Dihydrofolate reductase is the enzyme that reduces dihydrofolate to tetrahydrofolate. The site addressed here combined helical surface with neighbouring loops and presented aromatic, proline and basic side chains to a 69-residue minibinder. All structures and binding effects described below came from computational prediction, and none was measured.

Target sequence: MEIVMIAAVAQNRVIGKDNQLLWHLPDDFKFFKQQTTGHFIVMGRKTFESFPKSLPNRTHLIISRKKNYTVPENCFVFDHIDKALAFCQEKKLDKIFVIGGGEIYRQLMPFATELLITEVQTTLDGDTFFPEIDEKIWQKKLITHHKKDDKHRFVFDIYSYQRI

Starting binder sequence: DYEVVYKAILKAARRNGVEGAEEAARKLADFVRDNAGNEEKFDEFIALLEEHGVELTKPEKYYIHSVFS

The predicted pose of the binder on its target:
Amino acid sequence: MEIVMIAAVAQNRVIGKDNQLLWHLPDDFKFFKQQTTGHFIVMGRKTFESFPKSLPNRTHLIISRKKNYTVPENCFVFDHIDKALAFCQEKKLDKIFVIGGGEIYRQLMPFATELLITEVQTTLDGDTFFPEIDEKIWQKKLITHHKKDDKHRFVFDIYSYQRI
Amino acid sequence: DYEVVYKAILKAARRNGVEGAEEAARKLADFVRDNAGNEEKFDEFIALLEEHGVELTKPEKYYIHSVFS
Repeated sequence: MEIVMIAAVAQNRVIGKDNQLLWHLPDDFKFFKQQTTGHFIVMGRKTFESFPKSLPNRTHLIISRKKNYTVPENCFVFDHIDKALAFCQEKKLDKIFVIGGGEIYRQLMPFATELLITEVQTTLDGDTFFPEIDEKIWQKKLITHHKKDDKHRFVFDIYSYQRI
Repeated sequence: DYEVVYKAILKAARRNGVEGAEEAARKLADFVRDNAGNEEKFDEFIALLEEHGVELTKPEKYYIHSVFS
């Protein structure tokens, strides 16, 4: 089973600040939709609650220790990542996505088979970070380079990291 | 769903201290409804948010982008 971590990351590894990542990168939104549509997406409770509503055409796997946490029909709750992974293995899924937050990225990094990272050419103040990527065990491959344009305030690259 | 979009934008407008937040949120939600399924209009929506002083979070943008796409 492929376990793909997908994130947009500033130069200082910041991925968020209390839901205030304020960059607008239209092609990153298109990439996220293109990759994740039709798949299971794993996230922490805070990430799930930060959406106005569950994303269409994706099954949400939510990690929460909160008892009696009620979720919509296309969502499943697990109190630990191991239970979420076992659920995916029982369903014989070929690929799942991990969409955050920082704690969920940290816990799932040892199990990840690929990282799809949008590296944005800016630094941000933030309190949530993507885990360090050890380039001794991860091979980086450029998928797309985006220059600044009338729609993109920042230069950014999309990389695939695969285990060596 | 119009109400989900309206409430999300209203929450963002109030978070940003926008004067007339309810009216701004209605205009912005109307734009989303009127342009649903037209991904070309998402960038116009972002510009319209900026004109009203509304800043969405990334999860709010992901959800609303799904309405345009």

In the starting model, binder helix 4 lay against target Phe29, Phe32 and the stretch from Ser50 to Pro56. Helix 1 met target Pro52 and Lys53, while helix 3 reached target His24, Pro26, Phe29, Lys30 and Lys151. Every substitution was made in the binder and compared with the best design so far.

## Trial 1: Ala8 and Glu55

Ala8 to Gly with Glu55 to Asp was, in a word, neutral for predicted binding. In helix 1, losing the Ala8 methyl group left only a grazing contact with target Pro52, and neither acid at loop position 55 engaged the target steadily. Binder Tyr62 gained contact with target Leu55. Neither substitution was retained.

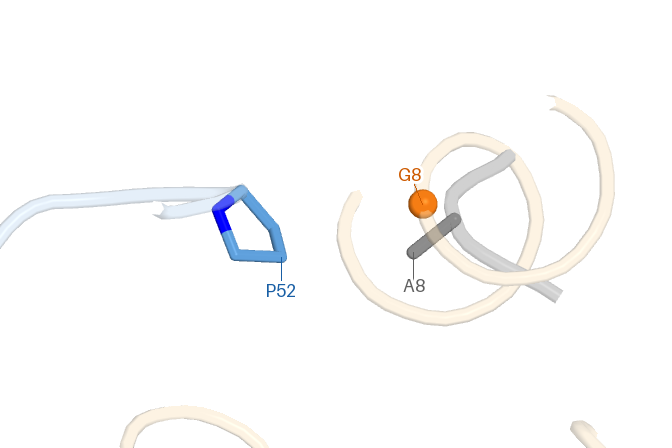
Ala8 to Gly beside target Pro52, with the old side chain gray, the new one orange and target residues blue. In every panel, a dashed line is a polar contact in that particular model; the text counts only contacts that most of the models share.

## Trial 2: Lys58

For the Lys58 to Arg variant, binding was expected to match the best design so far. In helix 4, lysine had rested against target Leu21, whereas arginine reached target Ala8 and Phe29 and formed a salt bridge with Asp28. The new pairing brought no evident advantage, and lysine stayed.

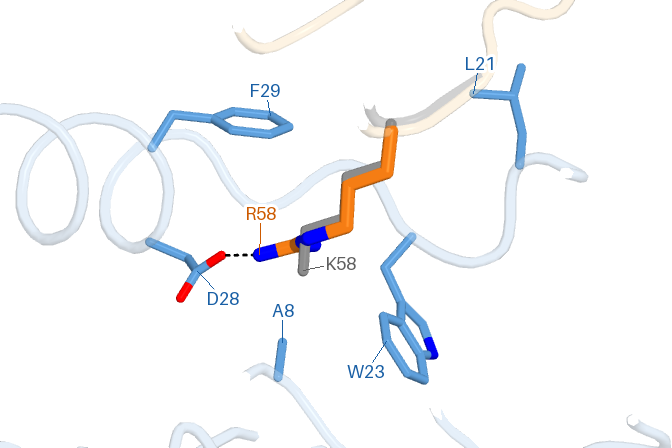
Lys58 to Arg, with target Ala8, Leu21, Trp23, Asp28 and Phe29.

## Trial 3: Tyr63

According to the model, Tyr63 to Lys likely diminished binding. The helix 4 tyrosine had lain against target Pro52, Lys53 and Leu55, but the variant could not be placed with confidence. A flexible cation was plausibly a poor replacement for a ring on this largely nonpolar surface, especially beside a target lysine. Tyrosine was kept.

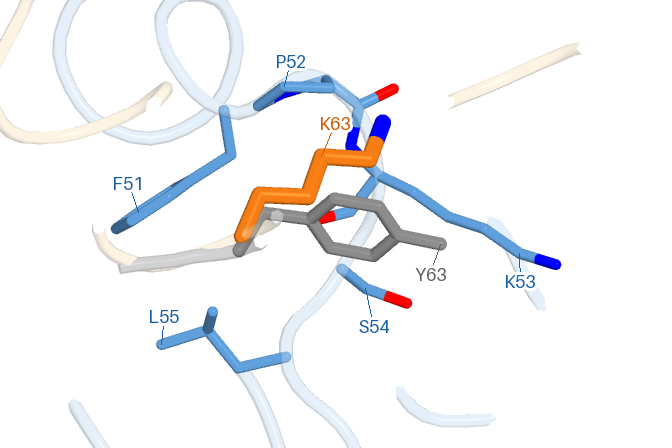
Tyr63 to Lys, overlaid on the earlier pose, with target Phe51 through Leu55.

## Trial 4: Pro59 and Ser66

Pro59 to Glu with Ser66 to Glu merited attention because the pair improved predicted binding. Both lay in helix 4. Glu59 preserved the proline's contacts with target Ser50 and Phe51. Glu66 still met target Pro56, as serine had, but also reached Lys33 and formed a salt bridge with target Arg58. Binder His65 gained contact with target Lys30. Charge complementarity offered a plausible explanation, although neither substitution could be credited alone. Both were carried forward.

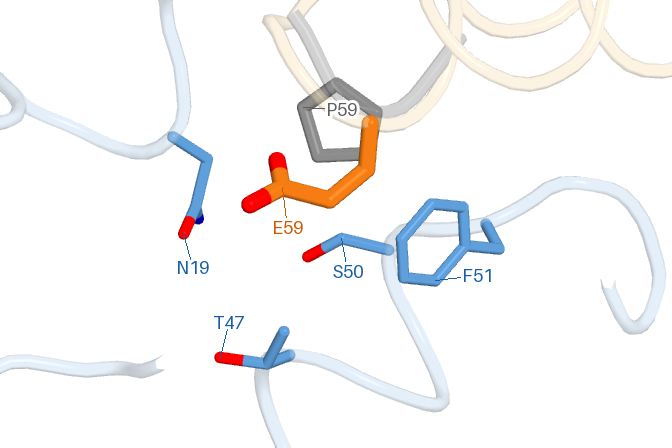
Pro59 to Glu, with target Asn19, Thr47, Ser50 and Phe51.

## Trial 5: Thr57

For Thr57 to Ile, the prediction could be summed up as better. In the loop before helix 4, isoleucine kept the threonine's contact with target Asn19 and extended to Ser50, suggesting that a larger nonpolar branch filled this space more fully. Binder Glu39 also gained a salt bridge with target Lys30, while Glu66 left target Pro56. Ile57 was adopted.

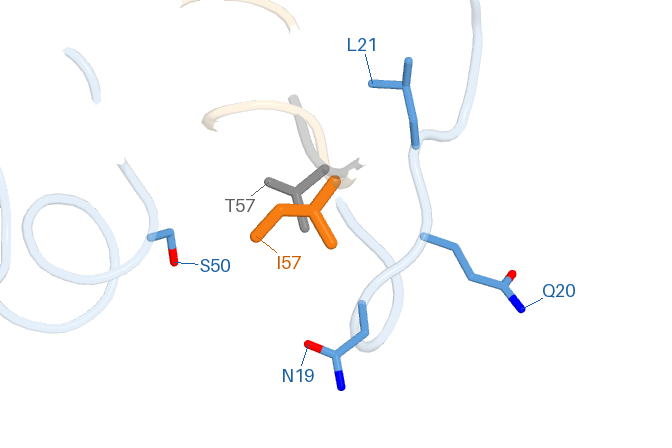
Thr57 to Ile, with target Asn19, Gln20, Leu21 and Ser50.

## Trial 6: Lys11

The Lys11 to Pro variant was expected to bind more weakly than the best design so far. Lysine had only brushed target Glu49, and proline made no steady contact. Because proline lacks a backbone amide hydrogen, it may have disturbed helix 1. Contacts shifted elsewhere too, including loss of the salt bridge from binder Glu39 to target Lys30. Lysine remained.

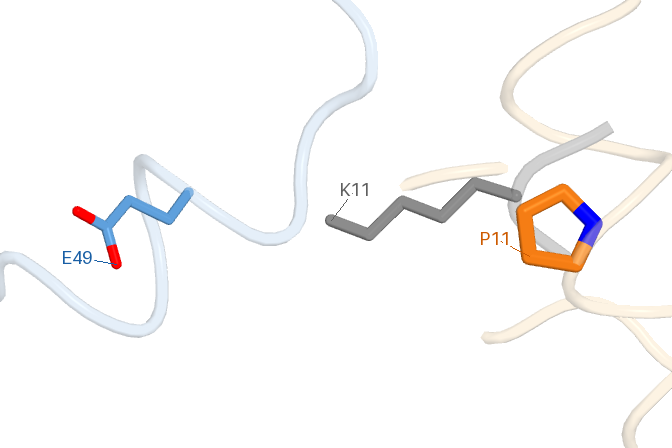
Lys11 to Pro, with target Glu49.

## Trial 7: Lys61

The model suggested that Lys61 to Gln likely left binding unchanged. In helix 4, lysine had lain against target Leu21 and Phe29. Glutamine kept Phe29 and hydrogen-bonded to target His24, but binder Asp43 lost its own bond to that histidine. One polar interaction apparently replaced another, and the substitution was not retained.

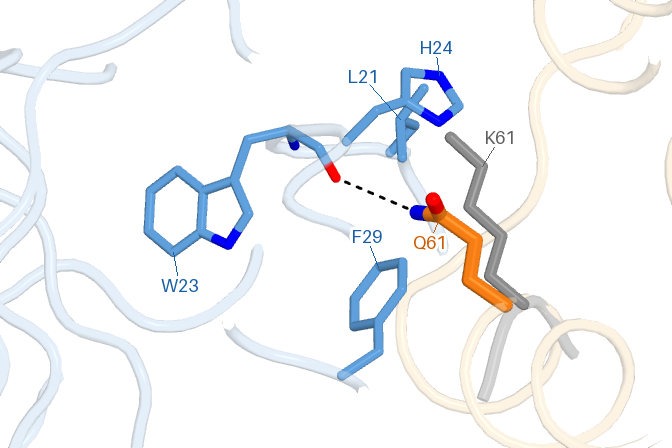
Lys61 to Gln, with target Leu21, Trp23, His24 and Phe29.

## Trial 8: Glu66

Glu66 to Lys was informative because it severely impaired predicted binding. Glutamate had contacted target Lys33 and paired with target Arg58, whereas the variant yielded no reliable bound arrangement. Reversing the charge presumably turned attraction to this basic patch into repulsion. Glu66 was kept.

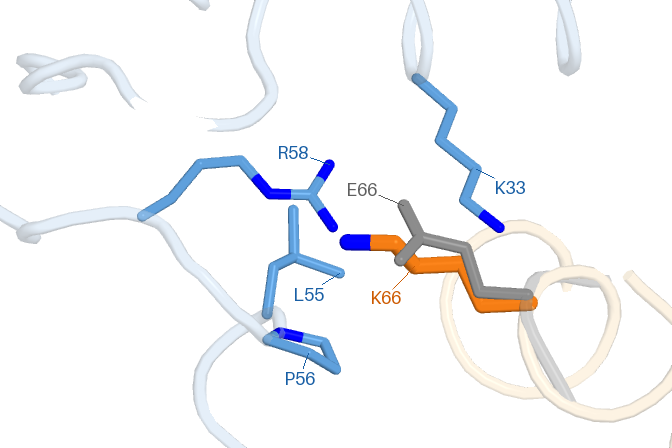
Glu66 to Lys, overlaid on the earlier pose, with target Lys33, Leu55, Pro56 and Arg58.

## Trial 9: Asp1

In short, Asp1 to Tyr was far worse for predicted binding. In the best design so far, the N-terminal aspartate formed a salt bridge with target Lys53, while tyrosine found no stable partner. Losing the charge pair may have contributed, although so large an effect from a chain end was hard to explain by that contact alone. Aspartate stayed.

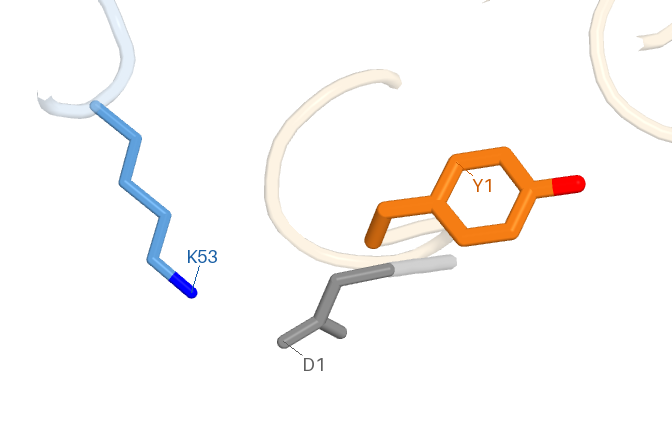
Asp1 to Tyr, with target Lys53.

## Trial 10: His65

For the His65 to Asn variant, expected binding fell below that of the best design so far. The helix 4 histidine had rested on target Phe29 and Lys30, which the smaller asparagine scarcely reached. Binder Asp43 also lost its hydrogen bond to target His24. The ring's breadth appeared useful here, and histidine was retained.

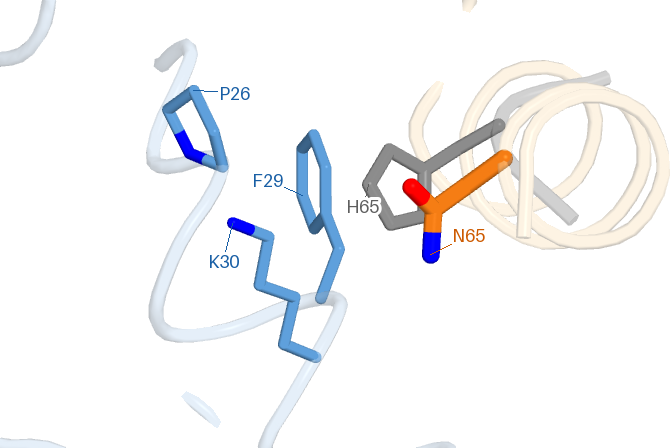
His65 to Asn, with target Pro26, Phe29 and Lys30.

## Trial 11: Glu59

By the model's account, Glu59 to Ile likely diminished binding greatly. Both side chains touched target Ser50 and Phe51, so their own contacts did not explain the decline. However, binder Ile57 lost target Ser50, and Tyr62 lost target Phe51. Isoleucine, branched close to the backbone, may have suited the first turn of helix 4 less well than glutamate or proline, displacing its neighbours. Glutamate remained.

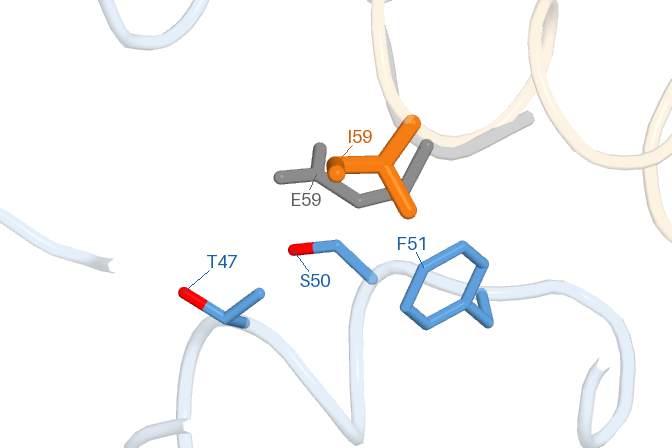
Glu59 to Ile, with target Thr47, Ser50 and Phe51.

## Trial 12: Tyr62

Tyr62 to Asn deserved notice because it sharply reduced predicted binding. From helix 4, tyrosine had spanned target Phe29, Phe32 and Phe51, whereas asparagine reached only Phe29. A short polar side chain probably left this hydrophobic cluster poorly covered. The substitution was discarded.

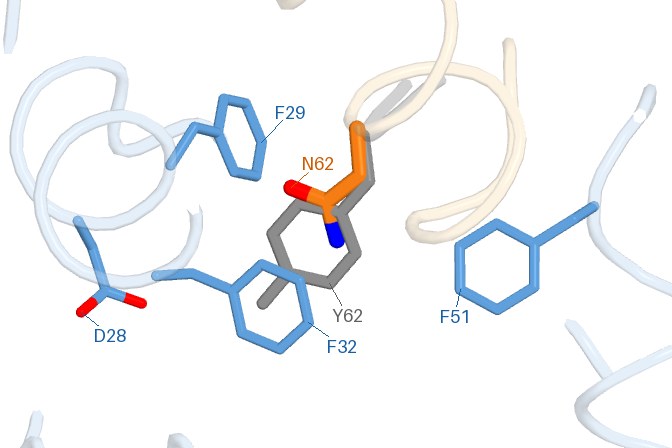
Tyr62 to Asn, with target Asp28, Phe29, Phe32 and Phe51.

## Trial 13: Lys61

For Lys61 to Leu, the predicted verdict was, in a word, better. Leucine met the same target residues as lysine, Leu21 and Phe29, but without bringing a charge to their nonpolar surface. This reading also fitted the lack of gain from polar glutamine. The improvement came despite loss of the binder's Glu39 salt bridge to target Lys30 and its Asp43 hydrogen bond to target His24. Leu61 was carried forward.

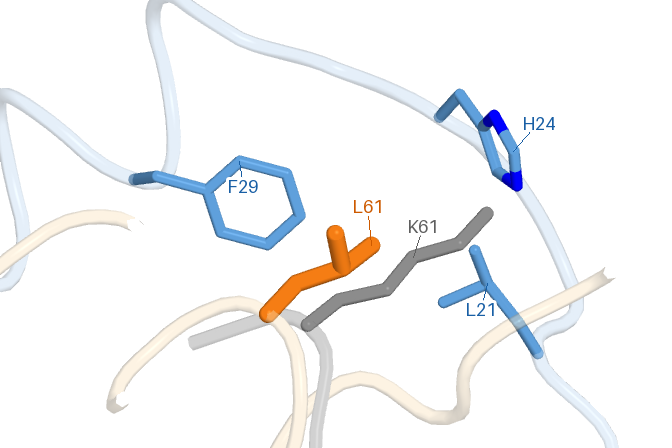
Lys61 to Leu, with target Leu21, His24 and Phe29.

## Trial 14: Val54

The Val54 to Ile variant was expected to bind on a par with the best design so far. Neither residue at this loop position touched the target consistently, so the extra carbon presumably had nothing to engage. Valine stayed.

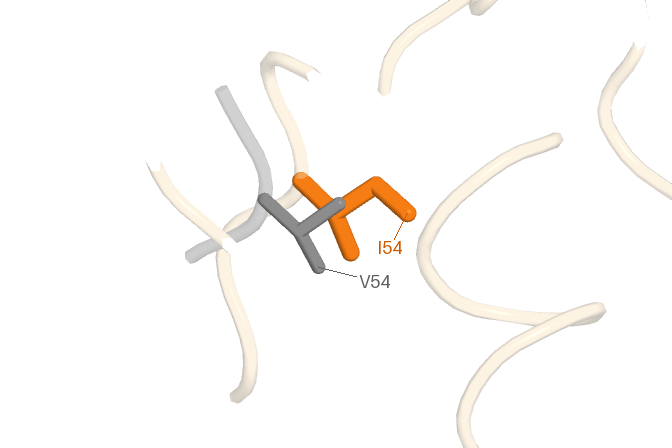
Val54 to Ile, with no target residue near enough to be drawn.

## Trial 15: Lys58

Modelled again in the updated binder, Lys58 to Arg likely had no effect on binding. Lysine now only grazed target Ile15 and Leu21, while arginine hydrogen-bonded to target Tyr105 and the backbone of Ile99. Arginine had thus found different partners in each trial without benefit, suggesting that neither arrangement contributed much overall. Lysine was again kept.

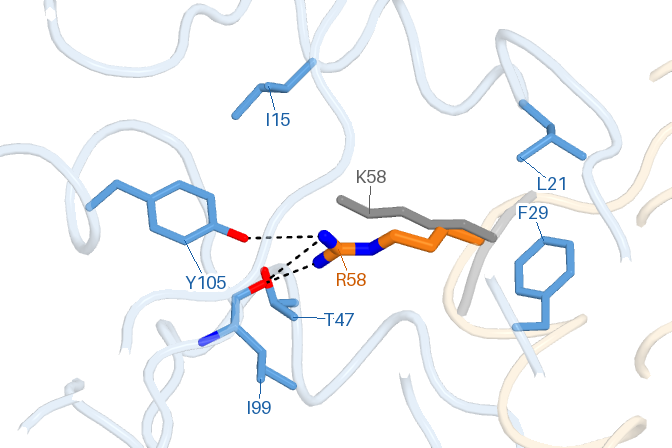
Lys58 to Arg, with target Ile15, Leu21, Phe29, Thr47, Ile99 and Tyr105.

## Trial 16: Phe42

Phe42 to Arg was of interest because it left predicted binding about the same. The helix 3 phenylalanine had contacted target Pro26 and Phe29. Arginine gave up those contacts and sat near the like charge of target Lys151. These changes looked unfavourable, and the contacts did not explain why they were tolerated. Phenylalanine remained.

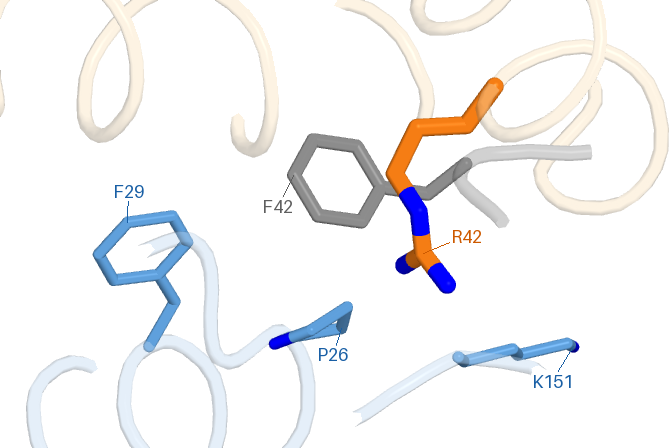
Phe42 to Arg, with target Pro26, Phe29 and Lys151.

## Trial 17: Tyr62

Put briefly, Tyr62 to Ile was better for predicted binding. Like tyrosine, isoleucine contacted target Phe29, Phe32 and Phe51, and binder Glu39 regained its salt bridge with target Lys30. Taken with the asparagine result, this implied that the cluster needed nonpolar bulk but not necessarily a ring. A compact side chain without a hydroxyl may have fitted more comfortably. Ile62 was adopted.

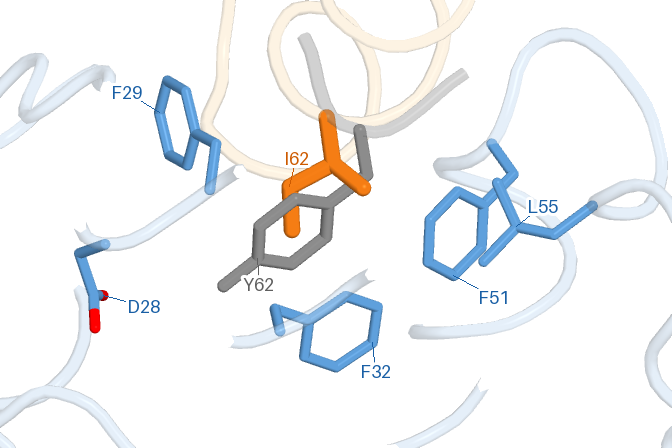
Tyr62 to Ile, with target Asp28, Phe29, Phe32, Phe51 and Leu55.

## Trial 18: Asp43

For the Asp43 to Asn variant, expected binding was comparable to that of the best design so far. Both residues rested against target Lys151 from helix 3, suggesting that the negative charge mattered little in this setting. Aspartate was retained.

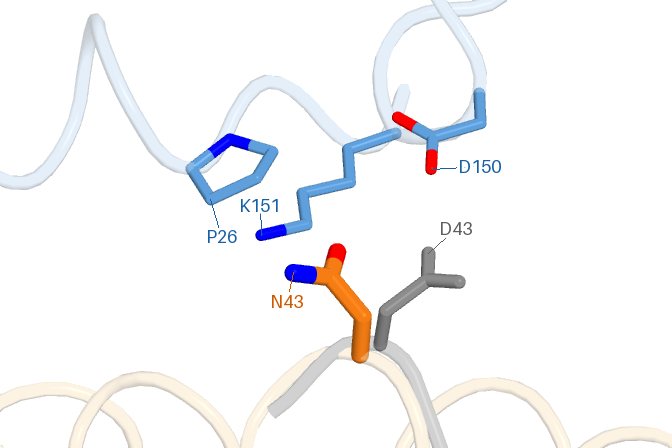
Asp43 to Asn, with target Pro26, Asp150 and Lys151.

## The resulting design

The overall best design was that of trial 17, carrying Thr57 to Ile, Pro59 to Glu, Lys61 to Leu, Tyr62 to Ile and Ser66 to Glu. It was predicted to bind far better than the starting design, with a confidently modelled interface.

Final binder sequence: DYEVVYKAILKAARRNGVEGAEEAARKLADFVRDNAGNEEKFDEFIALLEEHGVELIKEELIYIHEVFS

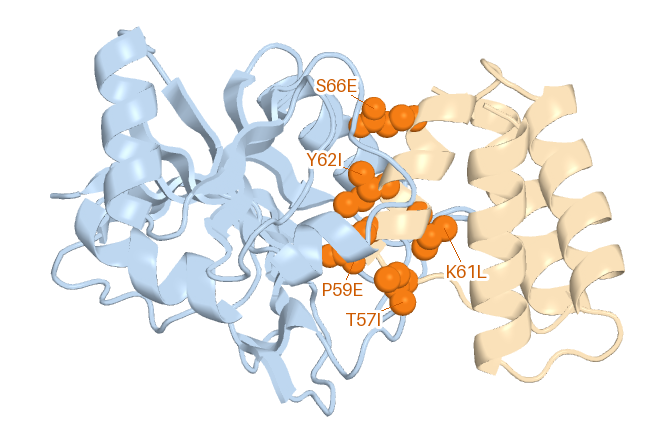
The final complex, with the target pale blue, the binder pale orange and side chains differing from the start as orange spheres.

## What the predictions favoured

Binder helix 4 and the loop before it carried much of the interface. The predictions favoured branched nonpolar side chains in the binder: Ile62 against target Phe29, Phe32 and Phe51, Leu61 beside target Phe29, and Ile57 against target Asn19 and Ser50. They also favoured keeping the rings of binder Tyr63, on target Pro52 and Lys53, and His65, on target Phe29 and Lys30.

Around this core, the predictions favoured glutamate at binder position 66, facing target Lys33 and Arg58, and at position 59, where the reason was less certain. Asp1 also appeared worth keeping, although its salt bridge was not among the final modelled contacts.

The binder substitutions to avoid, on these predictions, were lysine at 63 or 66, asparagine at 62 or 65, isoleucine at 59, tyrosine at 1 and proline within helix 1 at 11. New polar contacts from positions 58 and 61 brought no predicted gain. The target appeared chiefly to want well-fitted nonpolar cover for its phenylalanines, with negative charge facing the adjacent basic patch.